Student: The target is a DUF7793 domain-containing protein from Saprospira grandis.

Target sequence: MNLKELGQVGPTIYYLRKDGVIHTVTTDPQAIQLDLMIANFEFIKQLAIERKQALRMLTDFSGSQKMGKAERDFLKSEQMKTYAPYILGTALVTPNFLSRMIGNFVMSVSTNNHNVKLFGQEEQAVHWLLQLPSRIV

Starting minibinder: MSGSERLAKTIKIIKLTGVIKFINKMIKILKKQLKEAEESGDEKRAKFLKQLISELKNNKAIAEDGLEEALQ

Backbone model:
């Protein structure tokens, strides 16, 4: 295992992979609350600043955390836009083919393209993340 | 609103309405399969179906938000 623990925000632990990808693991996947969501984005911003580069984020989508309306509204908010420069992209891993196909479609139509993509295998997700051009922050 | 913007908004509404209907049908089918898996004691299949239904519900919520915005 090539992971260095960088910190934890609530139930979410942030690991640094040897390839530079940030892998998040959530130990108790419950409904996401707005305050916790914002705390995670603040941690992500600080981490990107410390590393002087926007982050390549890898997370487990299976067992998905439920988001309420307030949380979904935040993701579309002006405040969320202040965090977007610190994230190169987010790869979500799930073995569920149907969920991936629908999720990628819904995100492409509904959202303002936070560069989020779903994958069936971690290796494919990491490959995609590593192809994204670096952005200095 | 320009004609190009109105067309794009209409296409978005059609796509989101369609995918929401599709998700609703799939969840209904999957809930029946989940009940069958639970009654037969197929724990691995039940866990898989629960995860899939949860992921589809999240996708549905995102699609419903997008549809609400497009209808404003």
């Amino acid at each position: 295992m090539n992971l260095k623990e960088l910190g934890q925000v609530g139930p979410t632990i942030y690991y640094l992979r040897k390839d530079g990808v940030i892998h998040t693991v959530t130990t108790d996947p419950q409904a996401i609350q707005l305050d916790l969501m914002i705390a995670n984005f603040e941690f992500i911003k600080q981490l990107a600043i410390e590393r002087k580069q926007a982050l390549r984020m890898l997370t487990d989508f299976s067992g998905s955390q439920k988001m309420g309306k307030a949380e979904r509204d935040f993701l579309k908010s002006e405040q969320m836009k202040t965090y977007a420069p610190y994230i190169l992209g987010t790869a979500l891993v799930t073995p569920n083919f149907l969920s991936r196909m629908i999720g990628n479609f819904v995100m492409s139509v509904s959202t303002n393209n936070h560069n989020v993509k779903l994958f069936g295998q971690e290796e494919q997700a990491v490959h995609w993340l590593l192809q994204l051009p670096s952005r200095i922050v | 609103m320009s004609g190009s913007e109105r067309l794009a908004k209409t296409i978005k509404i059609i796509k989101l309405t369609g995918v929401i209907k599709f998700i609703n049908k799939m969840i209904k089918i999957l809930k029946k399969q989940l009940k069958e898996a639970e009654e037969s004691g197929d724990e691995k299949r039940a866990k898989f179906l629960k995860q899939l239904i949860s992921e589809l519900k999240n996708n549905k919520a995102i699609a419903e938000d997008g549809l609400e915005e497009a209808l404003q």

Tutor: Every structure and effect described here comes from a computational prediction, and none is measured.

Student: What does the swap E55Q do to the binder?

Tutor: It is expected to make little difference, so the starting design remains the running best. E55, on the binder's second helix, hydrogen-bonds to the target's T94, N96 and S99. Glutamine keeps the S99 bond and finds the backbone of target S62, which may offset the losses.

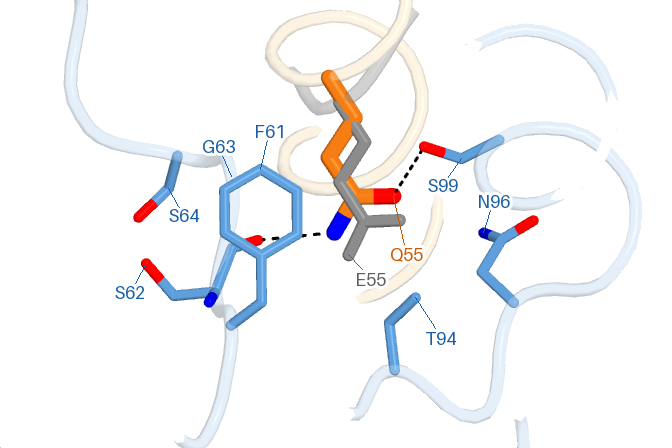
E55Q near target S62, T94, N96 and S99, with the old side chain gray, the new one orange and target residues blue. Dashes in these pictures mark polar contacts in a single prediction; the discussion ignores those that don't recur across predictions.

Student: What about N58F, on the same helix?

Tutor: That is expected to help greatly, and this mutant becomes the running best. Asparagine bonds to the backbone of target Q65, whereas phenylalanine lies against the target's F61, Q65 and M67. Covering that largely nonpolar patch is probably worth more than the hydrogen bond.

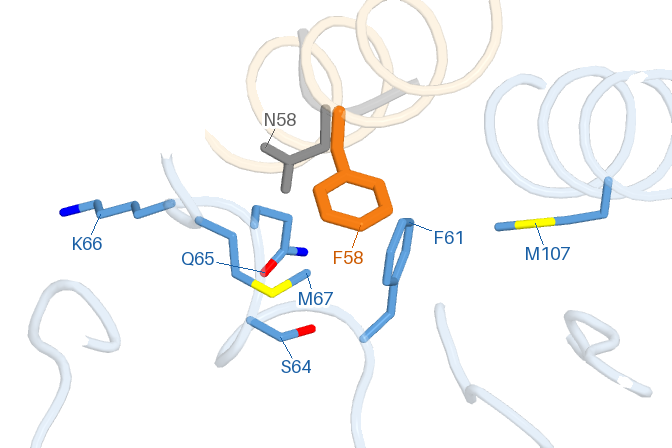
N58F with target F61, Q65 and M67.

Student: And K12L, on the first helix?

Tutor: No real change is expected, and lysine stays. It touches target V109 and S110 and bonds to the S110 backbone. Leucine keeps only V109, so that bond seems dispensable.

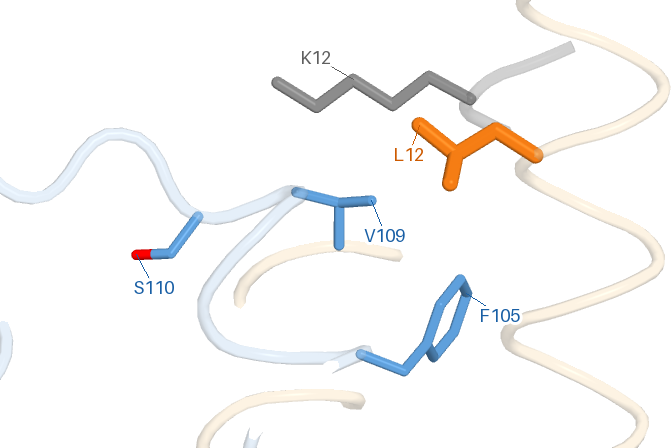
K12L beside target F105, V109 and S110.

Student: How does L16K fare?

Tutor: It is expected to hurt badly. Leucine rests against target V109, while lysine bonds to that residue's backbone instead. A charged group is likely a poor substitute for nonpolar contact with a valine.

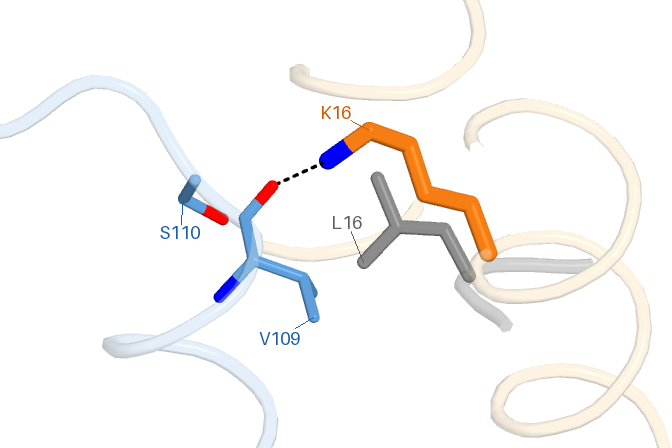
L16K with target V109 and S110.

Student: What happens with A63M?

Tutor: This swap is also expected to hurt a lot. Alanine, on the second helix, sits against target V106. Methionine adds target F105, but the binder's K15 and L16 lose their contacts with the target's F105 and V109 patch. The extra bulk may crowd the first helix away.

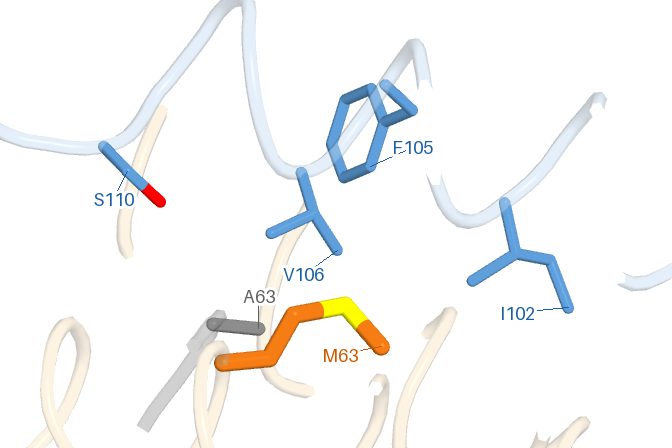
A63M among target I102, F105, V106 and S110.

Student: And K12F?

Tutor: Expect it to hurt sharply. Phenylalanine keeps target V109 and loses S110, just as leucine does, and the same neighboring contacts disappear. The contacts don't explain why leucine is tolerated and the ring is not.

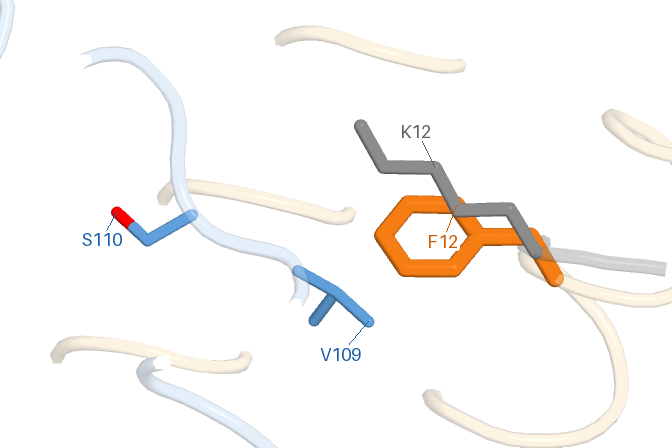
K12F next to target V109 and S110.

Student: What does F22L do?

Tutor: The expected effect is neutral, so the running best keeps F22. This first-helix ring touches target I102, while leucine has no lasting partner. The binder's M26 picks up I102, perhaps compensating.

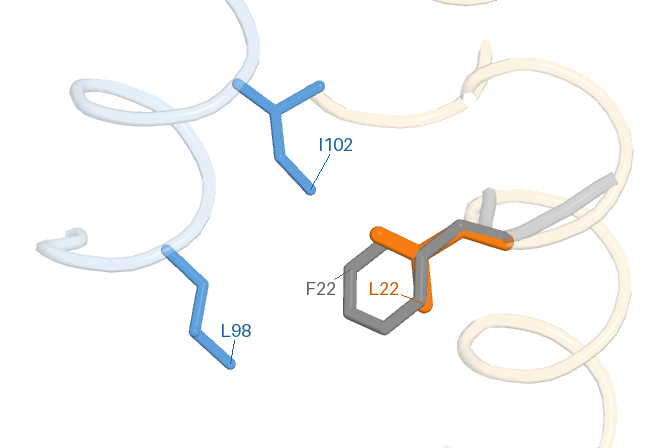
F22L with target L98 and I102.

Student: How about K15A?

Tutor: It is expected to hurt. Lysine lies across the target's F105 and V109, and alanine reaches only F105. Lysine's long hydrocarbon stem can serve as a nonpolar surface, and that reach seems useful here.

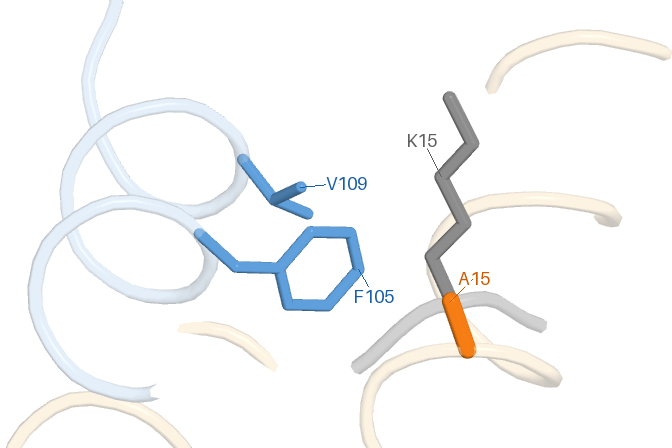
K15A facing target F105 and V109.

Student: What comes of F58I?

Tutor: It is expected neither to help nor to hurt, and F58 stays. Isoleucine holds on to target F61 while giving up Q65 and M67. This suggests that hydrophobic contact with F61 matters more than having a ring.

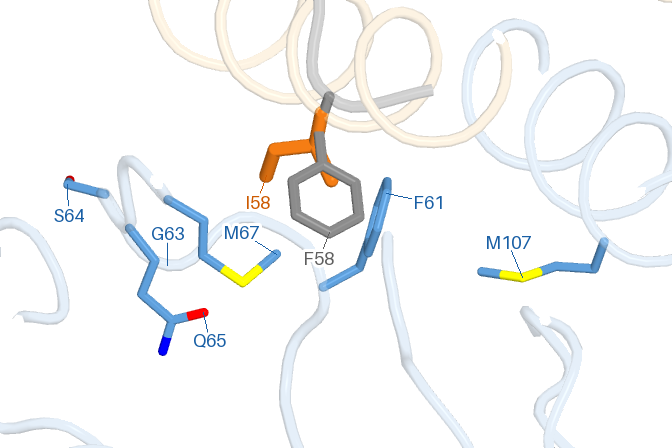
F58I near target F61, Q65 and M67.

Student: And L16V?

Tutor: That swap is expected to hurt. Valine only grazes target V109, where leucine sits snugly, and the binder's K12 and K15 lose V109 too. Taken with L16K, this suggests the position needs length as well as nonpolar character.

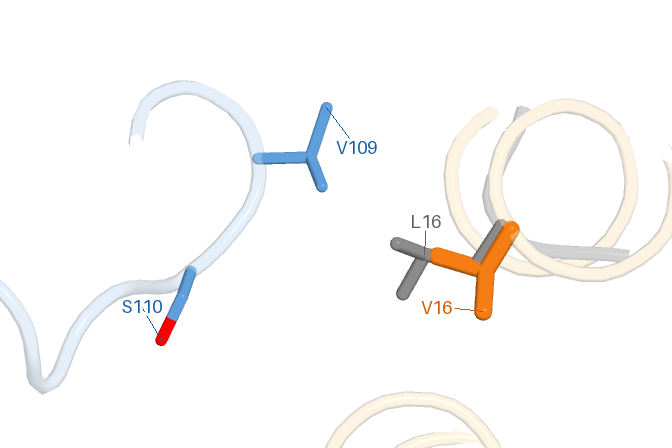
L16V beside target V109 and S110.

Student: What is the effect of I23D?

Tutor: It is expected to hurt severely. Isoleucine, on the first helix, meets target I102. The mutant cannot be placed reliably on the target, so its contacts are unknown, but burying a negative charge against a hydrophobic residue would plausibly be costly.

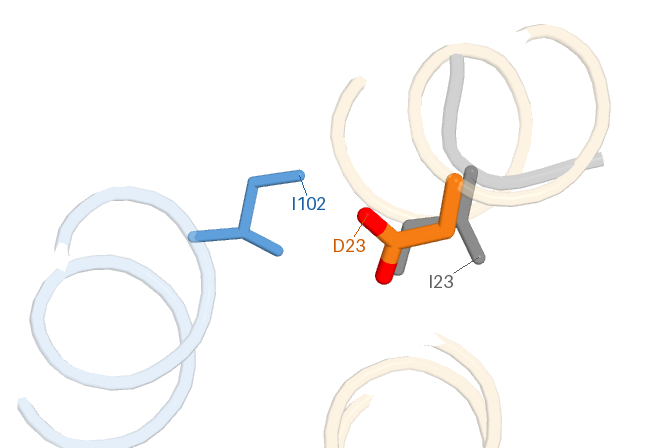
I23D overlaid on the earlier design's pose, with target I102.

Student: What about F48H and G66E together?

Tutor: The pair is expected to help, and both swaps join N58F in the running best. F48 touches target N96, while histidine makes no persistent contact. G66 only brushes target S110, but glutamate rests against it, bonds to the backbone of target T111 and forms a salt bridge with target K76. That lysine also trades the binder's D65 for E69. These polar links could explain the gain, though neither swap is tested alone.

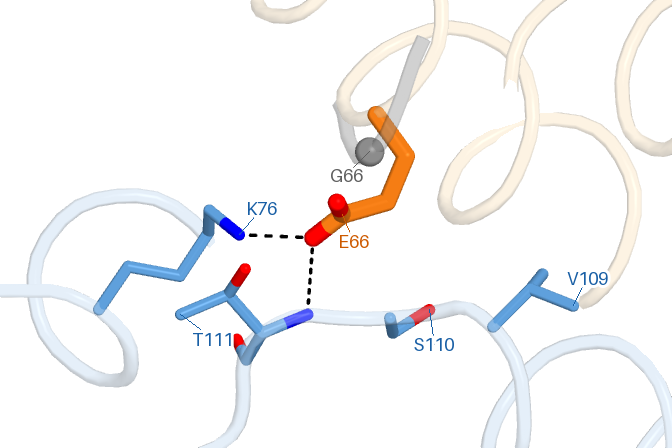
G66E with target K76, S110 and T111.

Student: And V19L with F58Q?

Tutor: Together they are expected to hurt greatly. Binder position 19 keeps target F105 but shifts from V106 to I102. Glutamine at 58 merely skims the target's loop around F61 and Q65 and loses M67. Uncovering that patch fits the earlier results at 58, but V19L may share the blame.

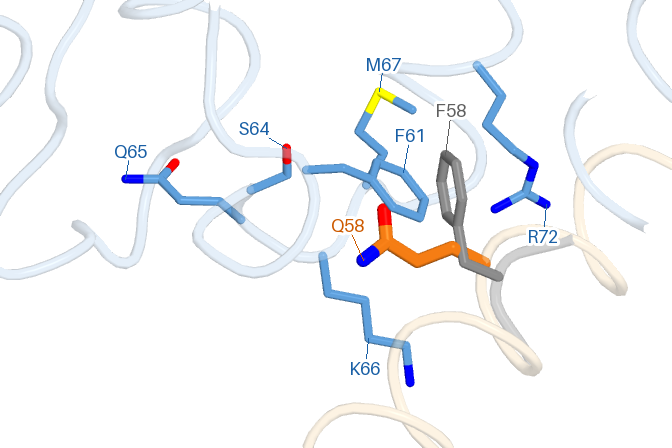
F58Q near target F61, S64, Q65 and M67.

Student: How does E55R turn out?

Tutor: It is expected to hurt a great deal. Glutamate's hydrogen bonds to target T94, N96 and S99 give way to bonds with the backbone of F61, S62 and G63, and the binder's F58 loses some packing. Since neutral glutamine is tolerated, arginine's size or positive charge is a likelier cause than loss of the negative charge.

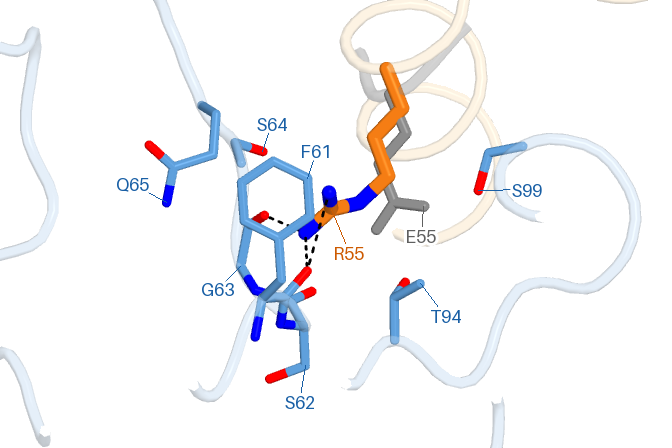
E55R among target F61, S62, G63, T94 and S99.

Student: What about A61L plus I62M?

Tutor: Little change is expected, and neither is kept. Both binder positions still touch target R72, although methionine loses isoleucine's contact with target V106. The new side chains find no new partners.

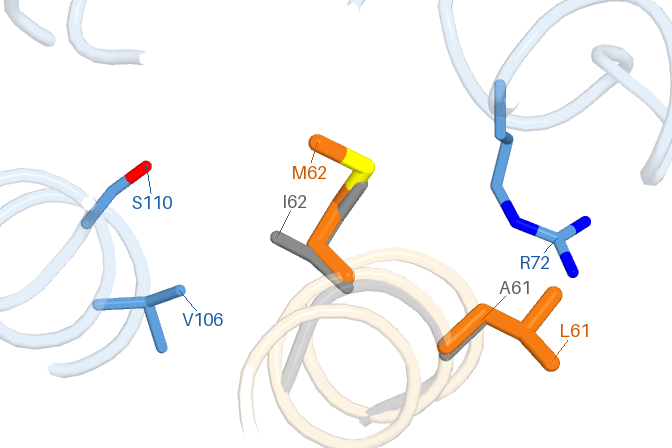
A61L and I62M with target R72, V106 and S110.

Student: And M26Q with D65E?

Tutor: This combination is expected to hurt. Glutamine still meets target L98, but offers it a more polar surface than methionine does. Glutamate at 65 keeps the salt bridge to target R72 and touches K76, yet loses the bridge to K69 and remains near the negatively charged target D73. Either swap could be responsible.

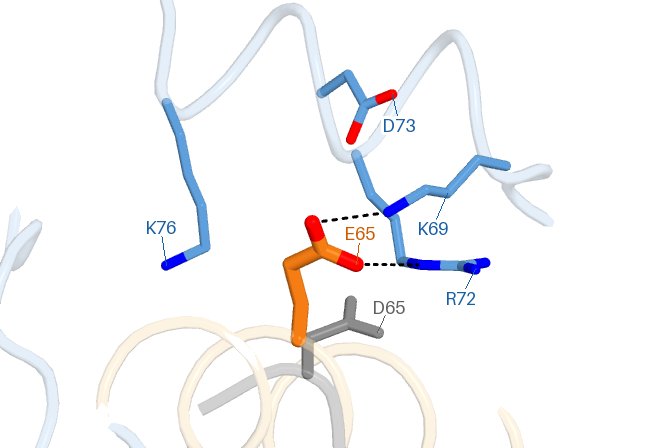
D65E facing target K69, R72, D73 and K76.

Student: What do Q51H and N59A do?

Tutor: They are expected to hurt. Binder position 51 has only glancing contact either way. N59 bonds to the backbone of target S99 and leans on I102, whereas alanine loses the bond and hardly reaches I102 or V106. It may leave a gap, though the two effects cannot be separated.

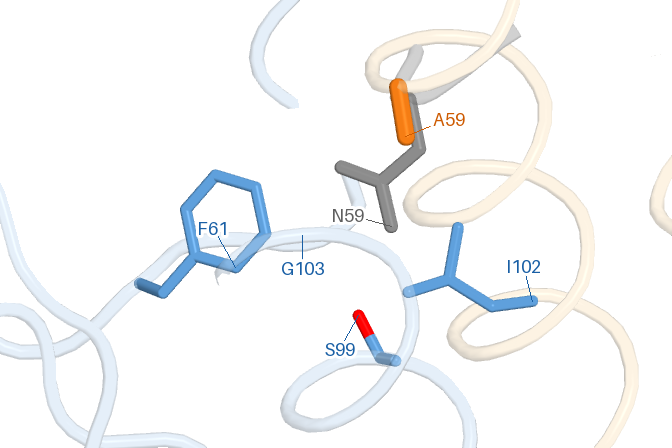
N59A near target F61, S99, I102 and G103.

Student: And N59F alone?

Tutor: It is expected to help, giving a new running best. The ring gives up asparagine's contacts with target S99 and I102 and settles against the target's F61, G103, M107 and L118. Because G103 has no side chain, it probably leaves a hydrophobic hollow that phenylalanine can fill.

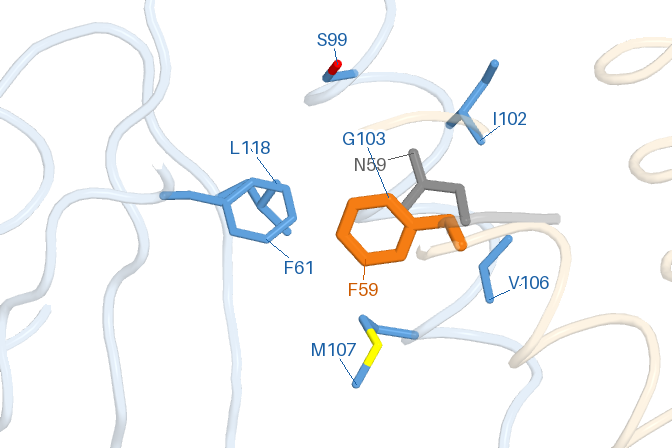
N59F with target F61, G103, M107 and L118.

Student: What does Q51E change?

Tutor: Essentially nothing is expected to change, so Q51 stays. Glutamine touches target S62, while glutamate only brushes G63 and N96. That contact appears to contribute little.

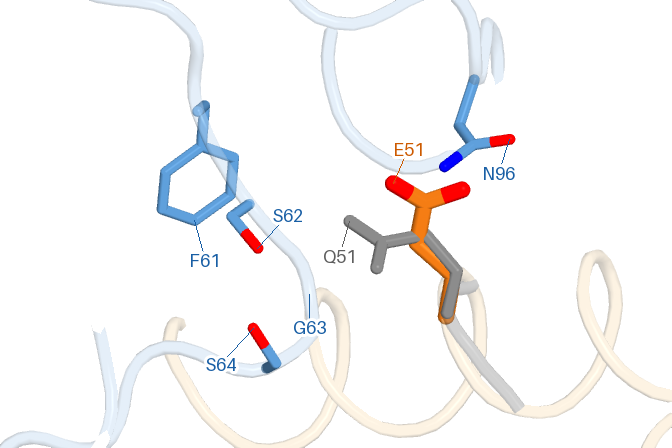
Q51E beside target S62, G63 and N96.

Student: Which design is best overall?

Tutor: The one carrying F48H, N58F, N59F and G66E. It is predicted to be far better than the start, with a confidently modelled interface.

Its sequence: MSGSERLAKTIKIIKLTGVIKFINKMIKILKKQLKEAEESGDEKRAKHLKQLISELKFFKAIAEDELEEALQ

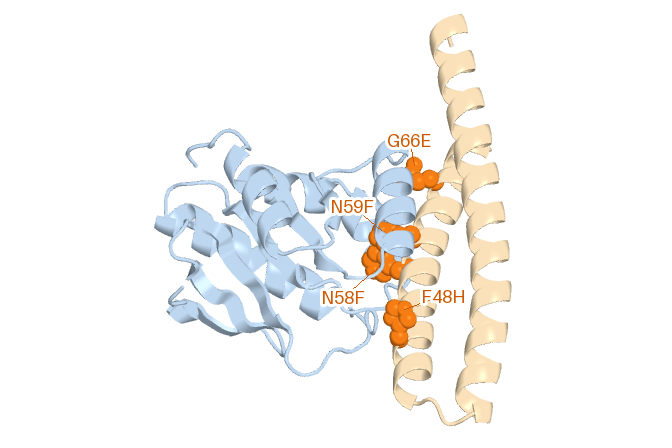
The final complex, with the target pale blue, the binder pale orange and side chains that differ from the start as orange spheres.

Student: So what does this target want from a binder?

Tutor: The predictions favor large hydrophobic side chains around target F61: phenylalanine or isoleucine at binder position 58, and phenylalanine at 59. Along the target's helix from L98 to V109, they favor keeping the binder's L16 and I23, the long stem of K15, and a small alanine at 63.

Around that core they favor polar partners. Glutamate or glutamine at 55 bonds to target S99, and acidic residues at 65 and 66 face the target's K69, R72 and K76, though the evidence for those acids comes from paired swaps. Binder positions 22 and 51 tolerate the conservative swaps tried.

The predictions argue against charge at binder positions 16 and 23, shorter side chains at 15 and 16, bulk at 63, phenylalanine at 12 and arginine at 55.